# Side-chain edits to a nanobody designed against GlpE

The target is the thiosulfate sulfurtransferase GlpE from Cyanobacteriota.

Target sequence: MASISSTQSNVIDLSPAEWVQSSKPLRLLDVRSRFEYTLFHAPNAINLSLPRILMAPVPLLRNWALPKWFWDLSKDEPIAIICLTAHRSPIAAQILANVGFTQVFNVTGGMMAWRKAGLPVCKGHSA

Starting nanobody, numbered sequentially along the chain: QVKLEESGGGSVQTGGSLRLTCAASGRTSSLYRMGWFRQAPGKEREFVSGIRWSDGDTGYADSVKGRFTISRDNAKNTVDLQMNSLKPEDTAIYYCAAVPVGLGRNFGRLELYWGQGTQVTVSS

Folding the sequences together gives this model.
């Protein structure tokens, strides 16, 4: 009994252009380092670095890893994940899907594709 | 791999102080966070205090704020926990924990290392 093969992920790929054209606002998480985020980031993106997200599935580390407001989100909250070149964001997206978020999006091409598309960028620690 | 060695545990009376030290050795170049957890008899292990290696940002459990102070020494790869105004409810085994982040090909892999623990006993 019991096949253990991994099945389909709940993570959906989304280009920067598709994200901008969405009819509903998606929460955007930038999983790059604080330094990278400060240099430039997408408007309204929240920085939660991949190391923080890696700690999230471990119950003992949960409240050390991520802030209370994040854990207070509905698991149905649509969340898009972006990094620099989309190497880190699929990992973070899968972790969030594994901890119960049902609408997780991976922004393909990351901030590099974002900038190439001519989309606006911000600087600094946050708004 | 990272090896952690705690020291400084012992017995004190209520109101007393102890200082715990955790020394990290091995692959310490990728340390992200270090901290302290504790486990009292019959209870689950709980977070006490932590420090981010890069900039020294600290965090504390509510039960210890104002009484405990965490600090780091990057040159020695140590963290200290100064515990003041100790109470009987602080009695526990205190564990050092280290969270390095993966390098290069290990990117995206969580590593979590624990010390062997040191007993702290606070008597009335």
């Amino acid at each position: 009994m019991a096949s253990i093969s991994s099945t389909q992920s709940n993570v959906i790929d989304l280009s920067p252009a598709e994200w901008v054209q969405s009819s509903k606002p998606l929460r955007l998480l930038d999983v790059r380092s604080r330094f990278e985020y400060t240099l430039f980031h997408a408007p309204n993106a929240i920085n939660l670095s991949l190391p923080r997200i890696l700690m999230a599935p471990v119950p003992l580390l949960r409240n050390w890893a991520l802030p209370k407001w994040f854990w207070d989100l509905s698991k149905d909250e649509p969340i898009a994940i972006i990094c620099l070149t989309a190497h880190r964001s699929p990992i973070a997206a899968q972790i969030l899907a594994n901890v119960g978020f049902t609408q997780v999006f991976n922004v393909t091409g990351g901030m590099m594709a974002w900038r190439k598309a001519g989309l606006p960028v911000c600087k600094g620690h946050s708004a | 791999q990272v090896k952690l060695e705690e020291s400084g545990g012992g017995s004190v009376q209520t109101g007393g102080s102890l200082r715990l030290t955790c020394a990290a050795s091995g692959r310490t170049s990728s340390l992200y966070r270090m901290g302290w957890f504790r486990q009292a008899p019959g209870k689950e292990r709980e977070f006490v205090s932590g420090i981010r290696w890069s900039d020294g940002d600290t965090g504390y459990a509510d039960s210890v704020k104002g009484r405990f102070t965490i600090s780091r020494d990057n040159a020695k790869n140590t963290v200290d926990l100064q515990m003041n105004s100790l109470k009987p409810e602080d009695t526990a085994i205190y564990y050092c924990a280290a969270v390095p982040v993966g390098l290069g090909r290990n990117f995206g892999r969580l590593e979590l290392y624990w010390g062997q623990g040191t007993q702290v006993t606070v008597s009335s």

All structures and effects on binding described here are computed, and none is measured in an experiment.

1. The edit P100A, in CDR3 of the nanobody, gives a far better predicted binder than the starting design. Neither proline nor alanine makes a steady contact with the target here, so the contacts do not explain the gain. Proline restricts the backbone, and its removal may let the loop settle more comfortably around the neighbouring V99 and V101, which do touch the target. This variant becomes the parent sequence.

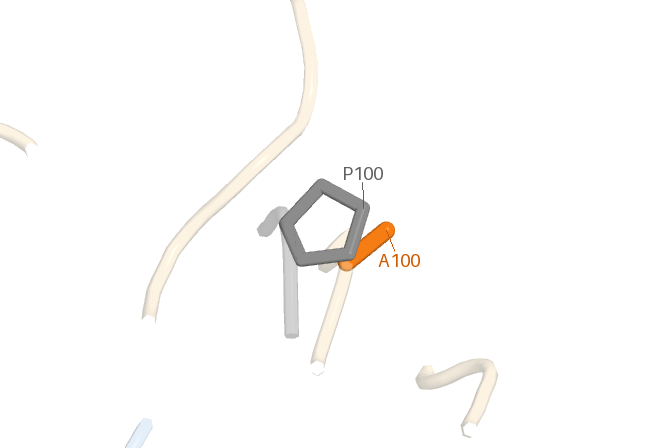
P100A in close-up, with the old side chain gray and the new one orange; target residues, blue in these views, are too distant to appear. Throughout, dashed lines are the polar contacts of just the one model drawn; some don't hold up in repeat predictions, and the text doesn't count them.

2. R33M+L112A is a much poorer predicted binder, and the parent sequence stays. In CDR1, R33 packs against target M55 and W64 and hydrogen-bonds to the W64 backbone, although it lies near the like-charged target R52. Methionine keeps the packing but cannot donate that bond. In CDR3, shortening L112 to alanine gives up the contact with target L61. Either loss could matter, and a new hydrogen bond from binder Y32 to target S49 does not compensate.

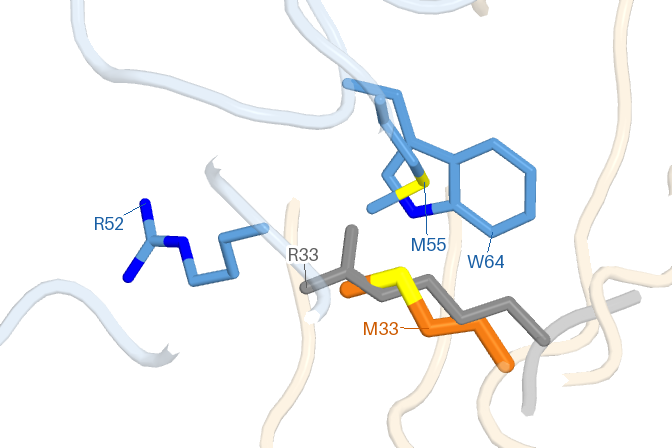
R33M beside target R52, M55 and W64.

3. With R33I+F107Y, the nanobody is again a far poorer predicted binder, and both edits are dropped. Isoleucine retains packing on target W64 but loses M55 and the backbone hydrogen bond. In CDR3, F107 lies against target L50, H87, R88 and I91, whereas tyrosine, with its added hydroxyl, keeps only L50 and R88. Both positions lose contacts, so the cost cannot be assigned to one.

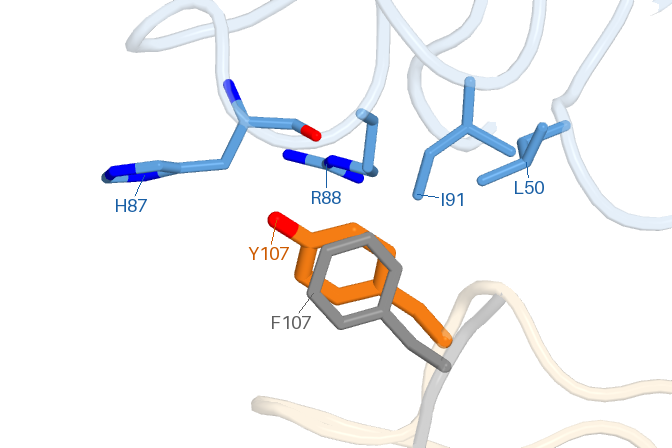
F107Y with target L50, H87, R88 and I91.

4. G108A+L110M, both in CDR3, yields a better predicted binder and becomes the parent sequence. G108 only grazes target L54 and I91, but the methyl group of alanine packs against both and against L50. Methionine at 110 keeps the leucine's contact with target L54 and lets go of M55. Elsewhere in the loop, L103 gains target L50 while F107 leaves L50, R88 and I91. The loop may fit this hydrophobic helical surface more closely, though this step cannot separate the two edits.

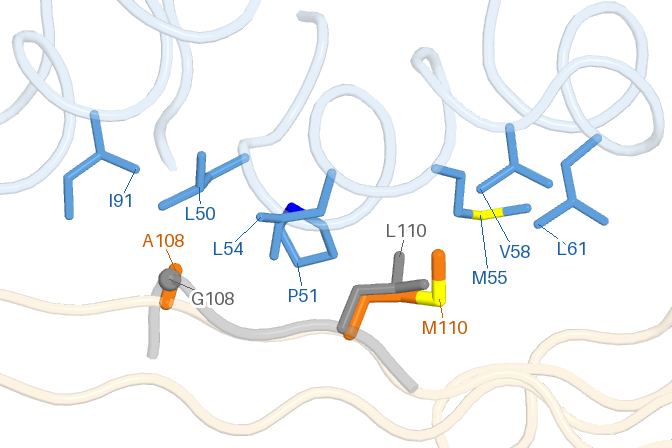
G108A and L110M among target L50, P51, L54, M55, V58, L61 and I91.

5. Y32R+R33A produces a far poorer predicted binder and is discarded. In the parent sequence, these CDR1 residues together cover target P51, M55 and W64, with the Y32 ring on the first two. The variant cannot be placed on the target with confidence, so its contacts are unknown. Plausibly, replacing an aromatic ring with a charge while truncating its neighbour removes too much of the CDR1 binding surface.

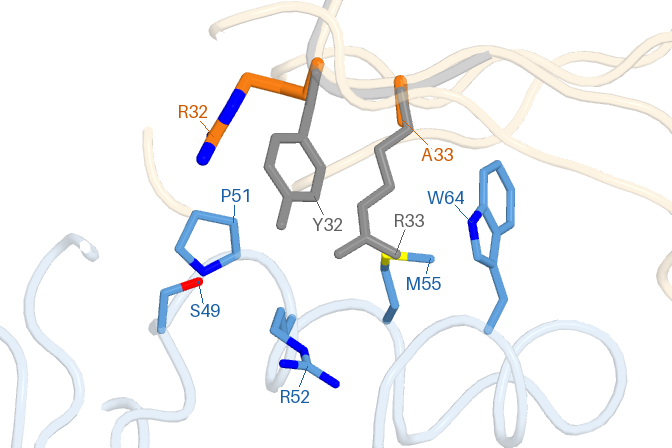
Y32R and R33A laid onto the earlier design's pose, near target S49, P51, R52, M55 and W64.

6. The CDR2 pair R52E+W53L makes a better predicted binder, and both edits enter the parent sequence. Neither position touches the target steadily, before or after, so direct contacts offer no explanation. One possibility is electrostatic: the target has an arginine at its own position 52, and making the binder's residue 52 negative could ease the approach. An effect of W53L on the loop is also possible.

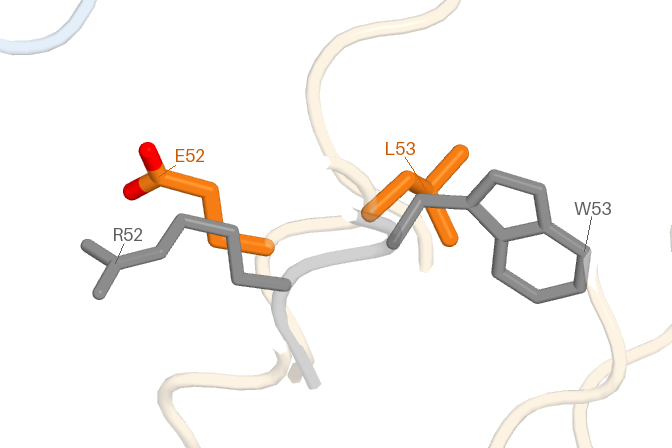
R52E and W53L, with no target residue close enough to be drawn.

7. V101I+L112F is a poorer predicted binder, so it is set aside. In CDR3, isoleucine keeps the valine's contact with target P51 and also reaches L54, while phenylalanine packs on target L61 as leucine does. Since the variant gains contact, the contacts do not account for the decline. One or both of the larger side chains may crowd an already filled interface.

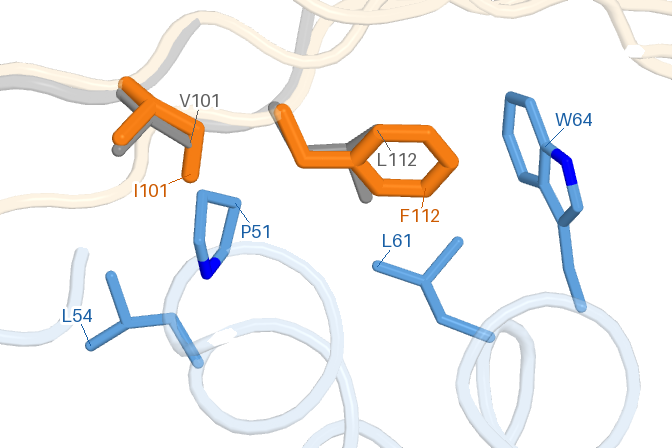
V101I and L112F with target P51, L54, L61 and W64.

8. Reversing an earlier edit with M110L leaves an essentially unchanged predicted binder, and the parent sequence keeps methionine. Leucine packs on target M55 as well as L54, while binder A108 loses its contact with target I91. Either hydrophobic side chain appears to suit position 110, which suggests that G108A supplied the gain in step 4.

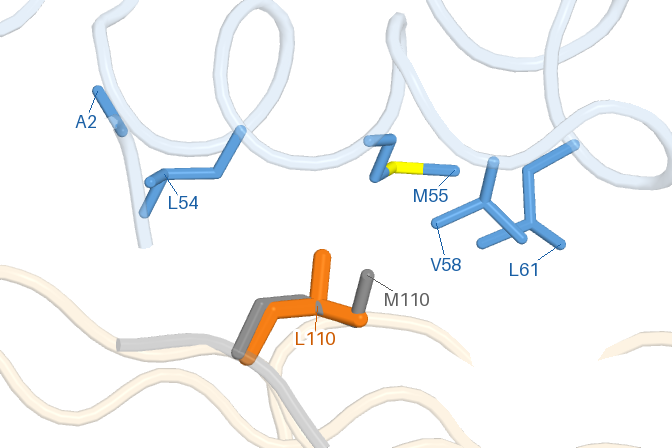
M110L near target A2, L54, M55, V58 and L61.

9. G50M+M110L gives a much poorer predicted binder and is not kept. Leucine again contacts target L54 and M55, and because that edit alone is neutral, the loss points to G50M. This CDR2 glycine barely reaches target W64, whereas methionine presses against it. The likely reading is that the absence of a side chain leaves room for the tryptophan, and that filling the space disturbs its fit.

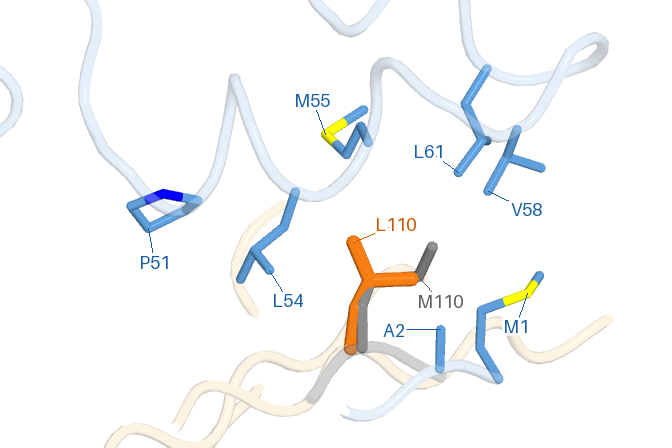
M110L with target M1, A2, P51, L54, M55, V58 and L61.

10. On its own, L112A is about as good a predicted binder as the parent sequence, which is retained. Alanine scarcely touches target L61, but binder M110 and framework W114 now pack against it, while framework F37 loses target L60. The neighbours seem able to cover for the missing leucine. Although the parent sequence has changed since step 2, this result implicates R33M in that loss.

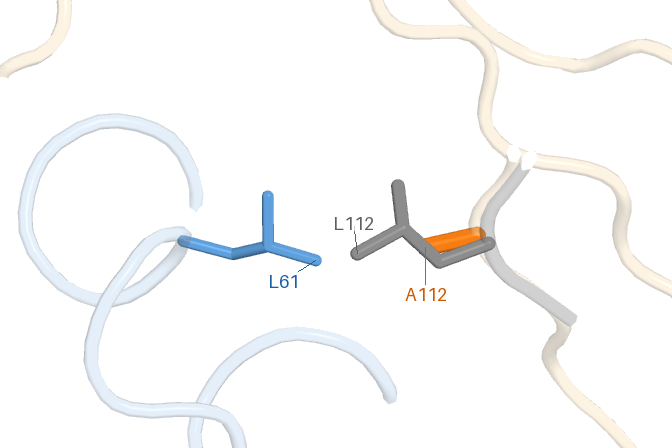
L112A next to target L61.

11. R33L+A108E results in a far poorer predicted binder and is rejected. Leucine preserves the packing on target M55 and W64 without the backbone hydrogen bond. Glutamate at 108 brings a charge to the place where alanine packs on target L54 and I91, and it only brushes L54. Binder Y32 also loses target M55, and binder F107 replaces L103 on target L50. New polar links, from binder Y32 to target S49 and from binder E52 to target R52, do not offset these changes.

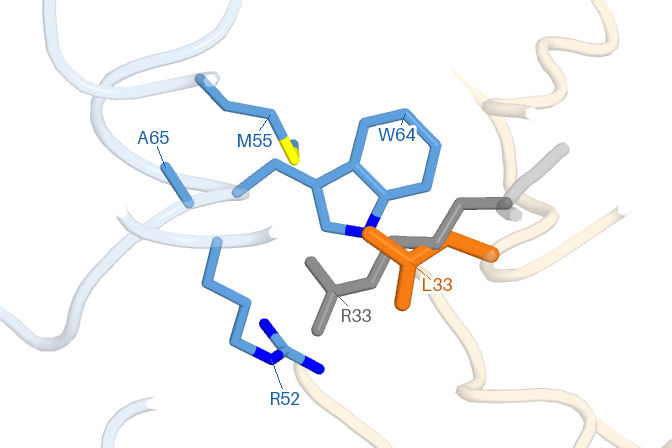
R33L with target R52, M55, W64 and A65.

12. N106Y+L112I is neither a better nor a poorer predicted binder, and the parent sequence stands. In CDR3, N106 makes only glancing contact with target H87 and I91. Tyrosine extends this to target S5 and S6 without packing firmly on any of them, as might be expected at the edge of an interface. Isoleucine at 112 simply takes over the leucine's contact with target L61.

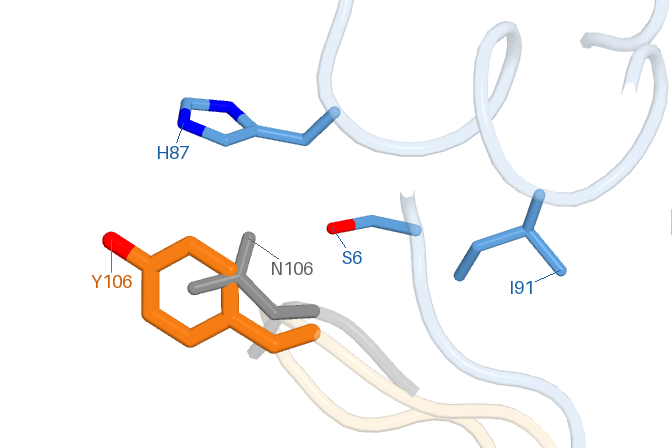
N106Y near target S6, H87 and I91.

13. The CDR3 edits A108I+E111T make the nanobody a poorer predicted binder, and neither is carried forward. Isoleucine packs on the same target residues as alanine, L54 and I91, but binder L103 loses target L50. There are gains elsewhere, including binder M110 on target L61. Position 111 has no steady contact in either form. A branched side chain at 108 may push the loop out of place, though an indirect effect of E111T cannot be excluded.

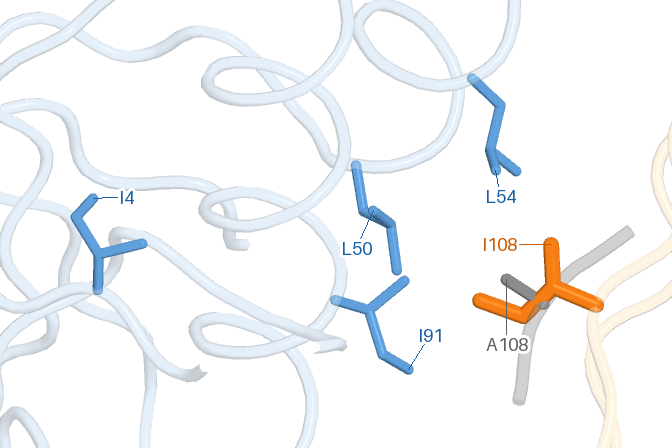
A108I among target I4, L50, L54 and I91.

14. R33W+N106H is a poorer predicted binder, leaving the parent sequence in place. Tryptophan spreads over target M55, L61 and W64, but the hydrogen bond to the W64 backbone disappears, and binder F37 and V99 both lose their packing on W64. The bulky ring may disrupt the pocket around that residue. H106 gains backbone hydrogen bonding with target S6, and binder D57 forms a salt bridge with target R52, yet these are not enough.

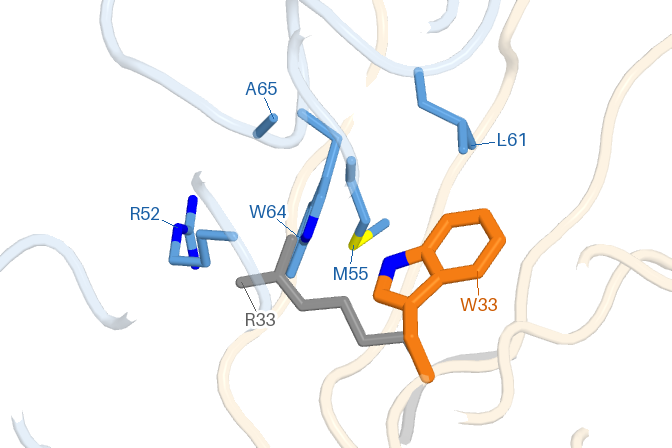
R33W with target R52, M55, L61, W64 and A65.

15. R33V+L112M likewise gives a poorer predicted binder and is dropped. Valine still packs on target M55 and W64, and methionine on target L61. With the binder's arginine gone, its E52 and D57 form salt bridges with target R52, and its Y32 hydrogen-bonds to target S49. Given the tolerance of position 112 in steps 10 and 12, the lost arginine, with its bond to the W64 backbone, is the more probable cause.

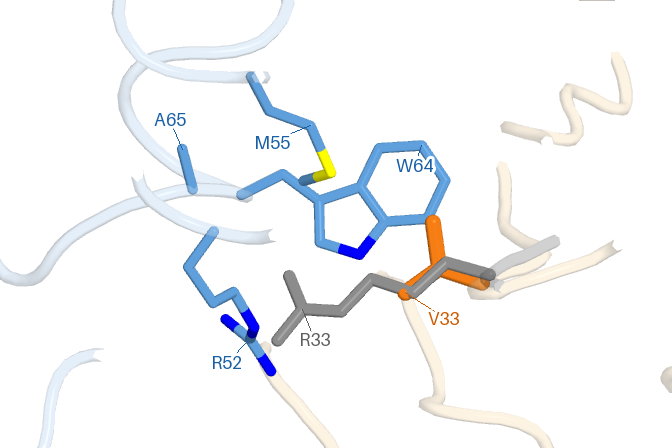
R33V beside target R52, M55, W64 and A65.

16. A108E alone produces a poorer predicted binder, so alanine stays. The packing on target L54 and I91 shrinks to a faint touch on L54, and binder L103 again loses target L50. A carboxylate is costly to bury among aliphatic side chains, and its length may also displace the loop. The decline is smaller than in step 11, which indicates that R33L adds a cost of its own there.

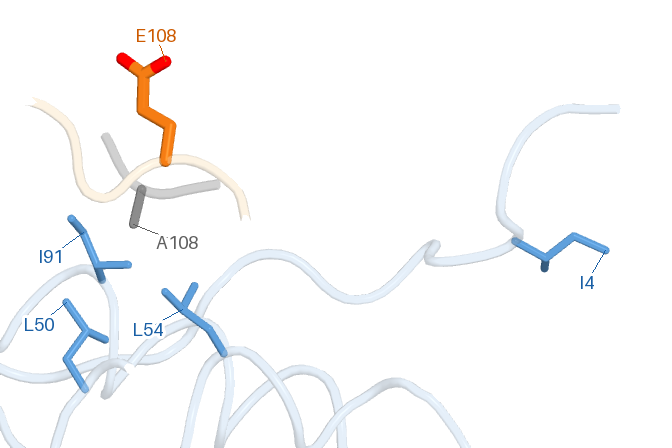
A108E with target I4, L50, L54 and I91.

17. With G50N+V101L, the result is a poorer predicted binder that does not replace the parent sequence. Leucine at 101 adds target L54 to the contact with P51, as isoleucine does in step 7. Asparagine at 50 packs against target W64, and the surroundings shift: binder A97 gains W64 and binder F47 gains target N63, but binder R33 loses its bond to the W64 backbone. This fits the crowding inferred in step 9, although V101L may contribute.

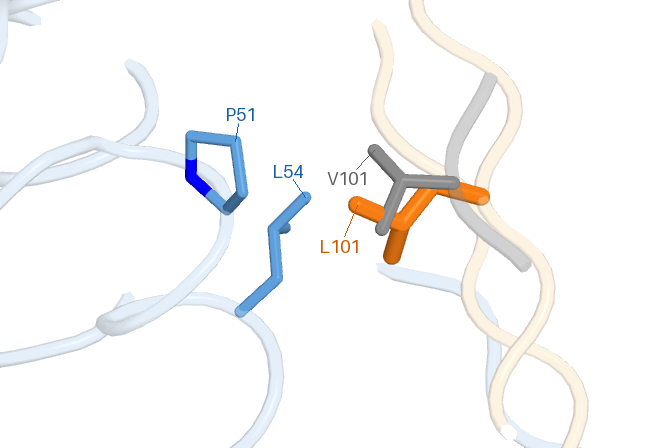
V101L against target P51 and L54.

18. R33N+G35L, both in CDR1, is a poorer predicted binder and is not adopted. Asparagine packs on target W64 and hydrogen-bonds to it, but gives up M55 and the arginine's backbone bond. Leucine packs on W64 where glycine hardly touches it, while binder F37 and V99 lose their hold on that residue. Despite gains that include a salt bridge from binder E52 to target R52, the pocket around W64 appears to fit less well, and either edit could be responsible.

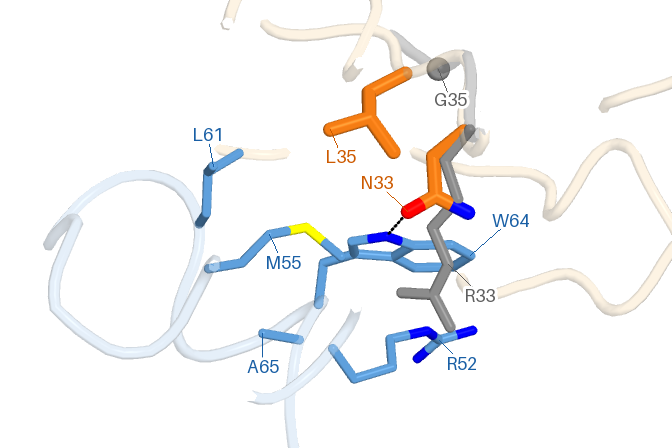
R33N and G35L near target R52, M55, L61, W64 and A65.

The best design overall is the parent sequence reached in step 6, which carries R52E+W53L+P100A+G108A+L110M. It is a far better predicted binder than the starting nanobody, and its interface is modelled with confidence.

Final sequence: QVKLEESGGGSVQTGGSLRLTCAASGRTSSLYRMGWFRQAPGKEREFVSGIELSDGDTGYADSVKGRFTISRDNAKNTVDLQMNSLKPEDTAIYYCAAVAVGLGRNFARMELYWGQGTQVTVSS

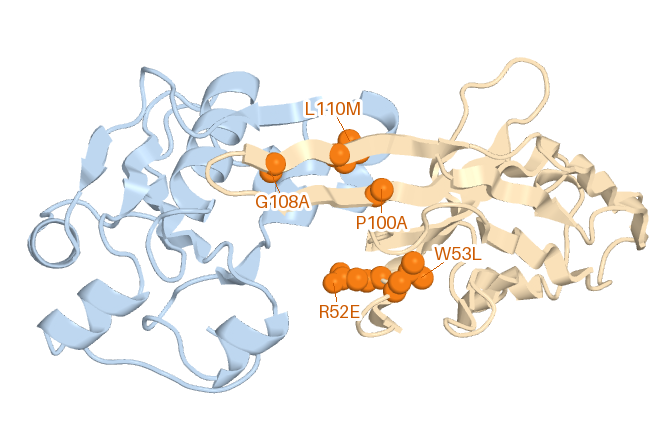
The whole final complex, with the target pale blue, the binder pale orange and the side chains that differ from the start shown as orange spheres.

The predictions favor a binder that covers the target's hydrophobic helical surface with closely fitting side chains. Target W64 is central, enclosed by binder R33, F37, F47 and V99. Framework F37, R45 and W114 cover target L60, while binder F37 and L112 meet L61. Binder Y32 lies on target P51 and M55, V101 on P51, L103 on L50, and A108 and M110 on L54, with A108 also reaching I91. The framework contacts are not tested by any edit.

At binder position 33, the predictions favor arginine, which both packs and donates a hydrogen bond to the target backbone. Every variant lacking it fares worse despite relief of the nearby like charge, although each also carries a second edit. Position 108 is best served by a small nonpolar residue, and position 50 by glycine. Position 110 accepts leucine or methionine, and position 112 tolerates alanine or isoleucine. Away from direct contact, alanine is preferred to proline at 100, and E52 with L53 to the original CDR2 pair.

The changes to avoid are a negative charge at 108 and a side chain at 50 that intrudes on target W64. Evidence from paired edits also argues against added bulk at 35, 101 and 108, and against giving up Y32. On this target, extra contacts or salt bridges do not reliably improve predicted binding when they come at the expense of the fit around W64, L54 and I91.